Researcher: How does a nanobody cover hydrophobic helices while also satisfying the charged side chains and loop backbone beside them? That is the problem at this site on a eukaryotic Armadillo/beta-catenin repeat family protein.

Target: MGDNLMQQSVSLLQVKDPLFKRMGASRLARFAIDDERRMKIVEIGGAQHLLNMLESARDDRTRKEALKALFAISKSGQDSNLSAN

Starting nanobody: QVQLVESGGRLVQTGGSLRLSCAASGDLSGVLLMGWFRQAPGKEREFVAAIRWSTGSTYYADSVAGRFTISRDNAKNTVALQMNSLKPEDTAIYYCAALDDRGGKSLYLYWGQGTQVTVSS

Modelled complex:
Amino acid sequence: MGDNLMQQSVSLLQVKDPLFKRMGASRLARFAIDDERRMKIVEIGGAQHLLNMLESARDDRTRKEALKALFAISKSGQDSNLSAN
Amino acid sequence: QVQLVESGGRLVQTGGSLRLSCAASGDLSGVLLMGWFRQAPGKEREFVAAIRWSTGSTYYADSVAGRFTISRDNAKNTVALQMNSLKPEDTAIYYCAALDDRGGKSLYLYWGQGTQVTVSS
């Protein structure tokens, strides 16, 4: 169920209509609740599609949604324990 | 690991110009995107500009488009933000950020320490 919804959300990023792209990005951001989910979204190509969404965006709303999703699926590089694990 | 160090923030007059620089170090082989964000007192951190590392494609917030230019330096490990026609509303701490994909499975977000830009009326 969750993996199917993630894949559907990544597919929405590839539709030309920016409304659907924003919907897909918003859903991915909400799915990114823990590191396992974040890694899965990256594994199925979510990061590259979100970068393509950012690149093709013609308005701030679409850019903001792409960036919010990219940040939501990211781990913080500044966590003191990141490199120790 | 990626380390980011901003420089160049200072006090300038309305209408003035300022160039910020972000030096990136560490293992940069997975960097996908670098950019600038800013945070004014009492406000959330907001997007300013970004550059896609592989292509050099640039993106700007509507509020800065036409006034700010993001670019890679000749060294390719440095990102600059040229800020022209500065307004008091541009006053903020400016942060450099990098989005790094290590191993194709994890995406990491790195921030610099920030540099203060103050635009006086």

Modeller: The target's helices present L51, L54, L67, L70 and F71 alongside acidic E55 and D60, and its loop includes S74 to Q78. Numbering is sequential along each chain, without an antibody scheme. All structures and binding changes here are computed, not measured.

Researcher: What does S106Y do in the binder's CDR3?

Modeller: It gives a predicted gain. Serine only grazes the target's M39, V42 and K75, whereas tyrosine rests against D35, M39 and K75. The larger side chain probably covers surface that serine cannot reach. This candidate becomes the working design.

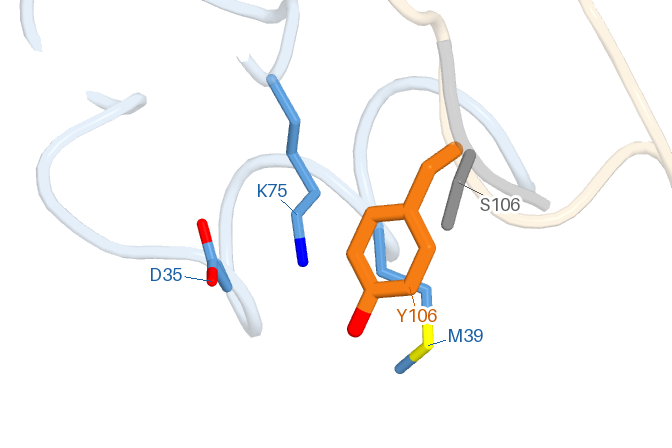
S106Y, with the old side chain gray, the new one orange, and target residues D35, M39 and K75 blue. Dashes in these pictures mark polar contacts in a single prediction; the text goes by what most predictions agree on, which may be fewer bonds.

Researcher: And Y108F with Y110P, further along CDR3?

Modeller: That candidate is a far poorer predicted binder. The tyrosines lie against the target loop, Y108 at K75 and G77, Y110 at G77 and Q78, while their replacements only brush it. Binder D62 also loses its salt bridge to target R63. Proline may distort the backbone, but neither mutation can be blamed alone.

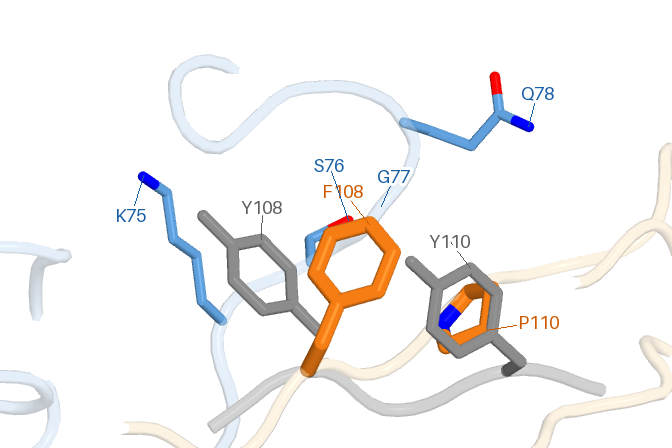
Y108F and Y110P beside target residues K75, S76, G77 and Q78.

Researcher: What about Y110F by itself?

Modeller: The calculation strongly disfavors it. Phenylalanine keeps the contact with target G77 but loses Q78. The tyrosine hydroxyl may suit this polar edge, though so small a contact change hardly explains the size of the loss.

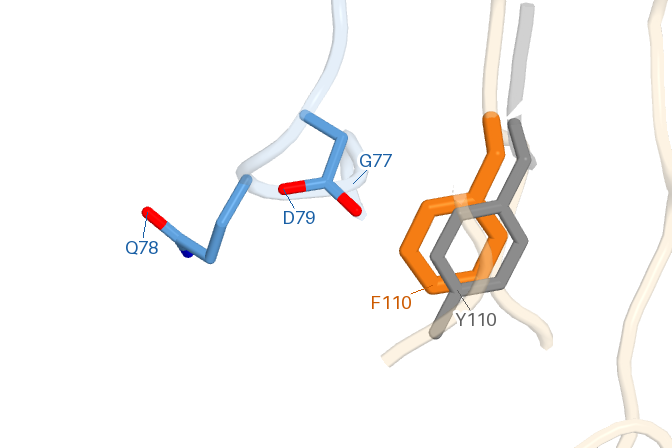
Y110F with target residues G77, Q78 and D79.

Researcher: How does L32Y fare in CDR1?

Modeller: It brings a large predicted loss. Either side chain meets target L51, but in the binder's framework F37 loses target L67, and D62 loses its bonds to target D60 and R63. The bulkier ring may shift how the whole nanobody sits.

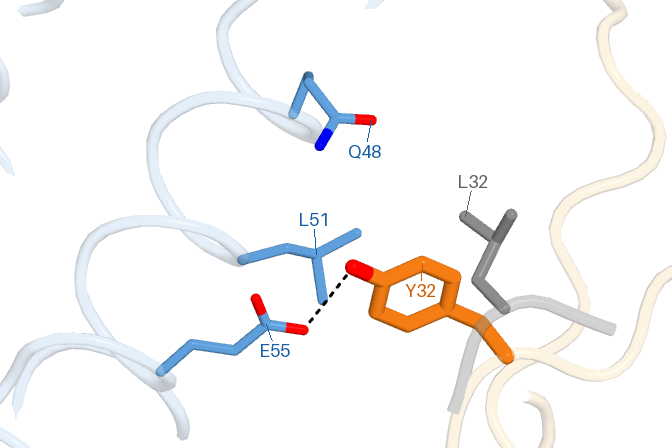
L32Y near target residues Q48, L51 and E55.

Researcher: Back in CDR3, what happens with Y108E?

Modeller: It is predicted to be damaging. Tyrosine lies against target K75 and G77, while glutamate merely skims S74 and K75, forming no salt bridge. The backbone hydrogen bond from binder L109 to target G77 also goes. A nearby opposite charge seems a poor substitute for the ring's packing.

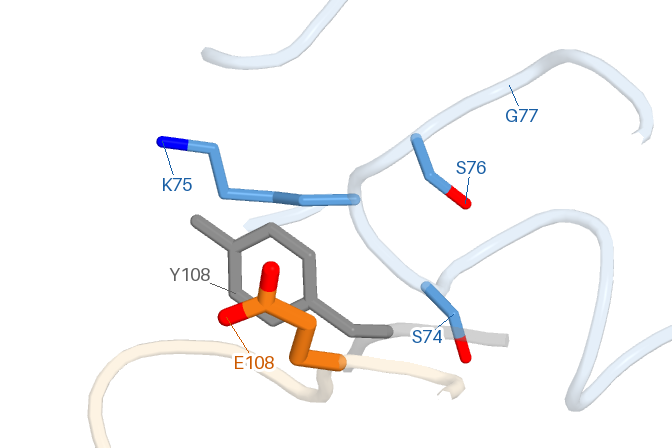
Y108E alongside target residues S74 to G77.

Researcher: And its neighbour, with L107Y?

Modeller: This is a poorer predicted binder. Leucine contacts target I73; tyrosine trades that for V42, A47, L51, L70 and S74, keeping the backbone hydrogen bond with K75. Touching more residues need not mean fitting better, and the ring may be too bulky here. The working design still carries only S106Y.

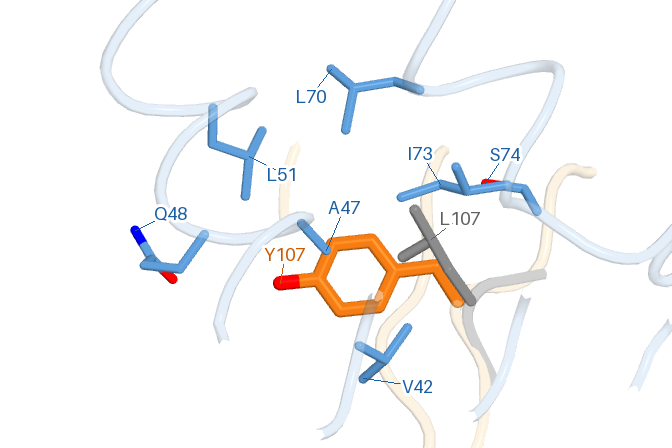
L107Y among target residues V42, A47, L51, L70, I73 and S74.

Researcher: What does Y59K do in CDR2?

Modeller: The calculation favors it. Tyrosine simply leans on target E55, while lysine keeps that contact and hydrogen-bonds to the E55 backbone. Its flexible chain probably places a donor where the rigid ring cannot. K59 joins the working design.

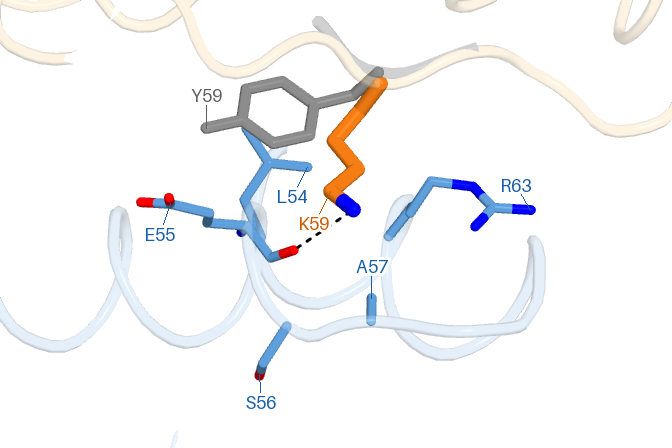
Y59K with target residues L54, E55 and R63.

Researcher: How about L33E in CDR1?

Modeller: Predicted binding is about the same. Glutamate retains leucine's contact with target L51 but gives up L54. Binder K59 picks up L54 while losing its hydrogen bond to target E55, so the changes may offset each other. The working design keeps L33.

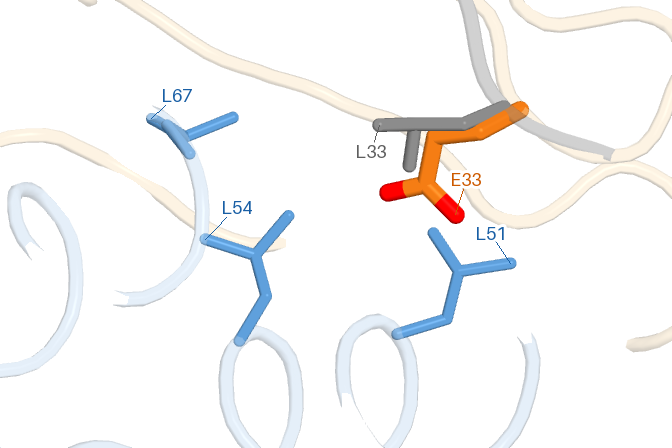
L33E near target residues L51, L54 and L67.

Researcher: What does L107Y do now that K59 is present?

Modeller: Again there is a predicted loss. Tyrosine makes the same exchange of target I73 for the surrounding residues. This time binder R52 loses its hydrogen bonds to target Q48 and N52, and binder L99 leaves target L70, which is consistent with crowding.

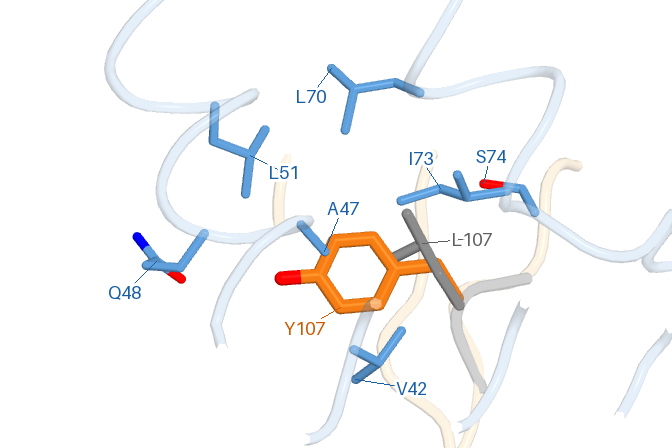
L107Y in the K59 background, with target residues V42, A47, Q48, L51, L70 and I73.

Researcher: And R52I in CDR2 together with L107I in CDR3?

Modeller: The pair makes a better predicted binder. Arginine's hydrogen bonds to target Q48 and N52 and its salt bridge with E55 give way to isoleucine lying against L54 and E55, while binder T55 gains a hydrogen bond to E55. Binder I107 keeps target I73 and the K75 backbone bond, adding A47 and S74. Better nonpolar fit at either position could be responsible, so neither gets sole credit. Both enter the working design.

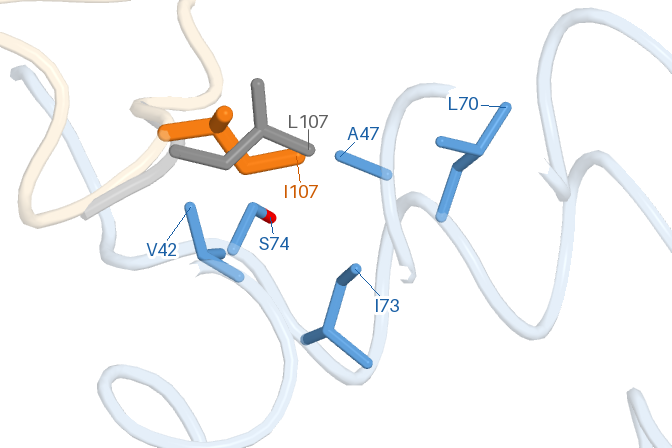
L107I among target residues V42, A47, L70, I73 and S74.

Researcher: What comes of K105M in CDR3?

Modeller: It is predicted to be tolerated, with no real gain. Both side chains rest on target M39, suggesting that this contact depends on the long chain more than the charge. K105 stays.

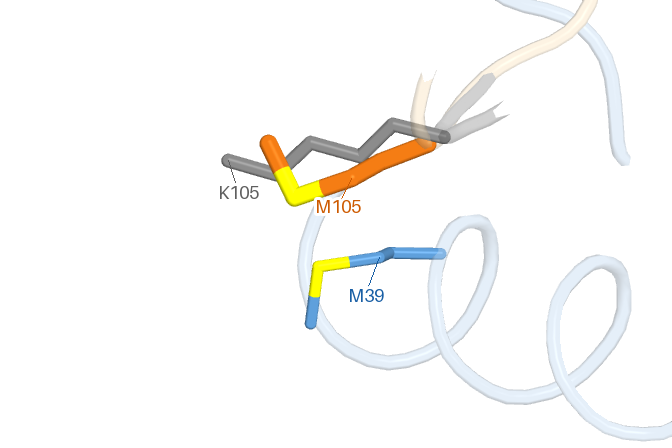
K105M beside target residue M39.

Researcher: What about I52T combined with I107L?

Modeller: The calculation disfavors that candidate. Threonine hydrogen-bonds to target E55 but loses L54, and binder S57 loses its own bond to E55. Leucine at 107 no longer reaches target A47. Reduced nonpolar contact is a plausible cause, though the mutations' effects cannot be separated. Both isoleucines remain.

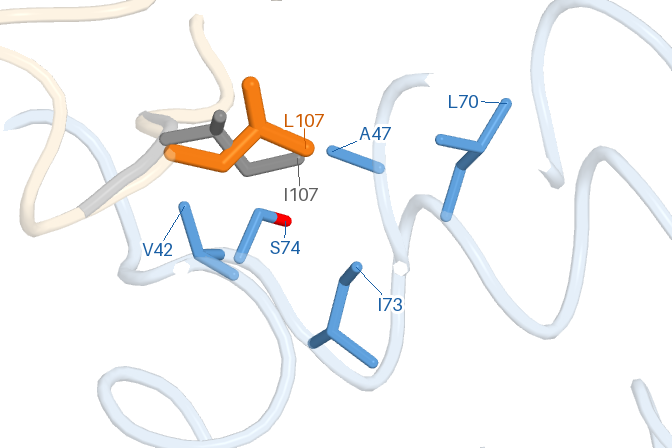
I107L with target residues A47, I73 and S74.

Researcher: And I107N alone?

Modeller: It is predicted to be severely damaging. Isoleucine sits against target A47, I73 and S74, but with asparagine the complex cannot be placed reliably, so its contacts are unknown. A polar amide probably suits this largely hydrophobic patch badly.

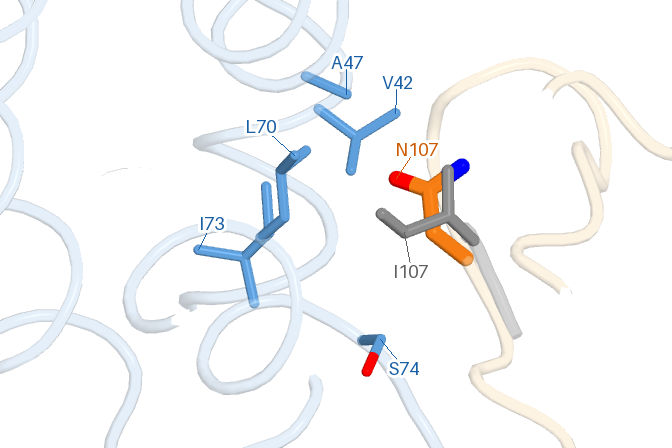
I107N laid onto the working design's pose, with target residues A47, I73 and S74.

Researcher: What happens with K59Y, restoring the original CDR2 residue?

Modeller: A large predicted loss follows. Tyrosine still meets target L54 and R63, but loses both the packing and the backbone hydrogen bond at E55. Binder S57 also stops bonding to that glutamate. Together with the earlier Y59K result, this suggests lysine helps seat CDR2 there.

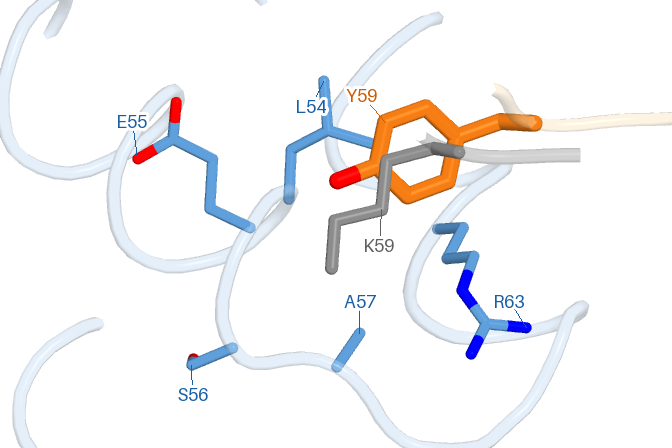
K59Y beside target residues L54, E55 and R63.

Researcher: How does G104I fare in CDR3?

Modeller: The calculation is indifferent to it. Neither residue makes a lasting contact with the target, which probably explains the result, although binder I107 gains target V42. The glycine is retained.

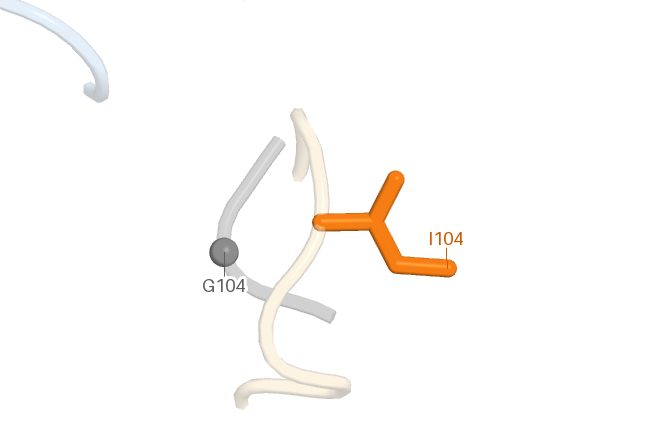
G104I, with no target residue close enough to be drawn.

Researcher: And L99K, near the start of CDR3?

Modeller: That is a much poorer predicted binder. Lysine keeps leucine's contacts with target L70 and F71 and adds a hydrogen bond to S74, while binder I107 loses target I73. Holding a charge against hydrophobic residues likely costs more than the new bond returns.

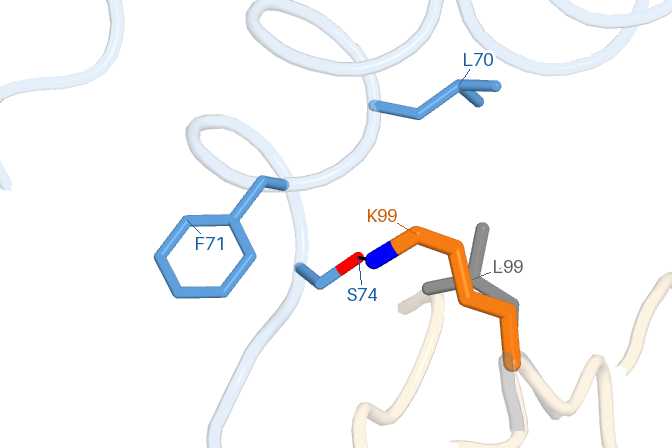
L99K with target residues L70, F71 and S74.

Researcher: What does L109D do, toward the other end of that loop?

Modeller: It is predicted to be tolerated, without advantage. Aspartate preserves the contact with target F71 and the backbone hydrogen bonds with K75 and G77, and adds a bond to S74. This position may work mainly through its backbone. The working design keeps L109.

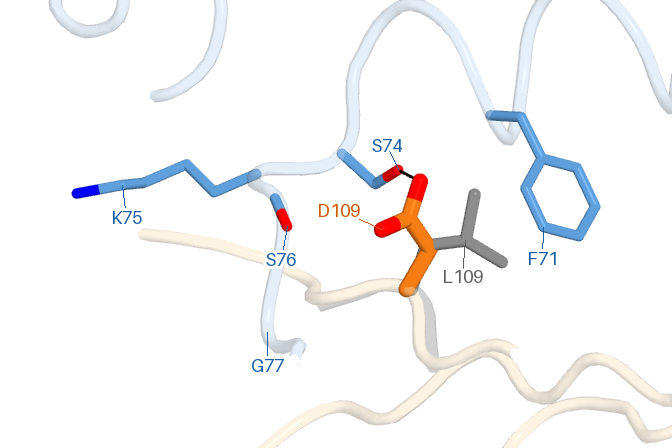
L109D beside target residues F71, S74, K75 and G77.

Researcher: Which design comes out best overall?

Modeller: The one carrying R52I, Y59K, S106Y and L107I. It is a far better predicted binder than the start, and its interface is modelled with confidence.

Final nanobody: QVQLVESGGRLVQTGGSLRLSCAASGDLSGVLLMGWFRQAPGKEREFVAAIIWSTGSTKYADSVAGRFTISRDNAKNTVALQMNSLKPEDTAIYYCAALDDRGGKYIYLYWGQGTQVTVSS

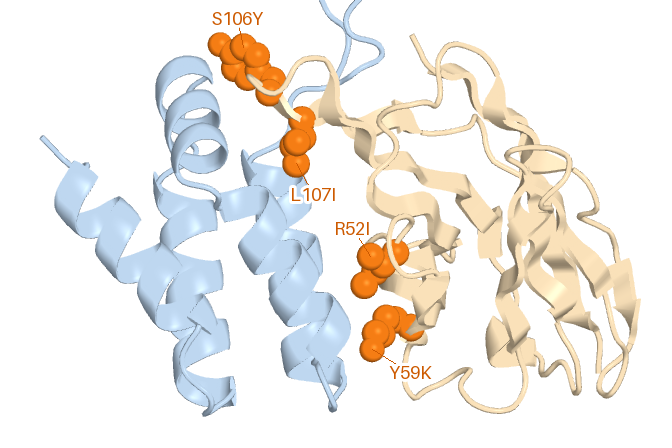
The whole final complex, target pale blue and binder pale orange, with side chains that differ from the start as orange spheres.

Researcher: So what does this target want from a binder?

Modeller: The predictions favor a CDR3 whose backbone at 107 and 109 pairs with target K75 and G77, with tyrosine at 106 reaching target D35 and M39, and tyrosines at 108 and 110 lining the loop. Against the helices they favor aliphatic side chains: leucine at 32 and 99, and isoleucine at 52 and 107, those two being supported as a pair. Around target E55 they favor lysine at 59, accompanied by hydrogen bonds from binder T55 and S57. The unmutated framework also takes part, with F37, F47 and W111 covering target F71 and L67, and D62 pairing with target R63.

Binder positions 33, 104, 105 and 109 each tolerate the mutation tried. The predictions argue against tyrosine at 32, 59 or 107, a polar amide at 107, a positive charge at 99, and giving up the tyrosines at 108 and 110.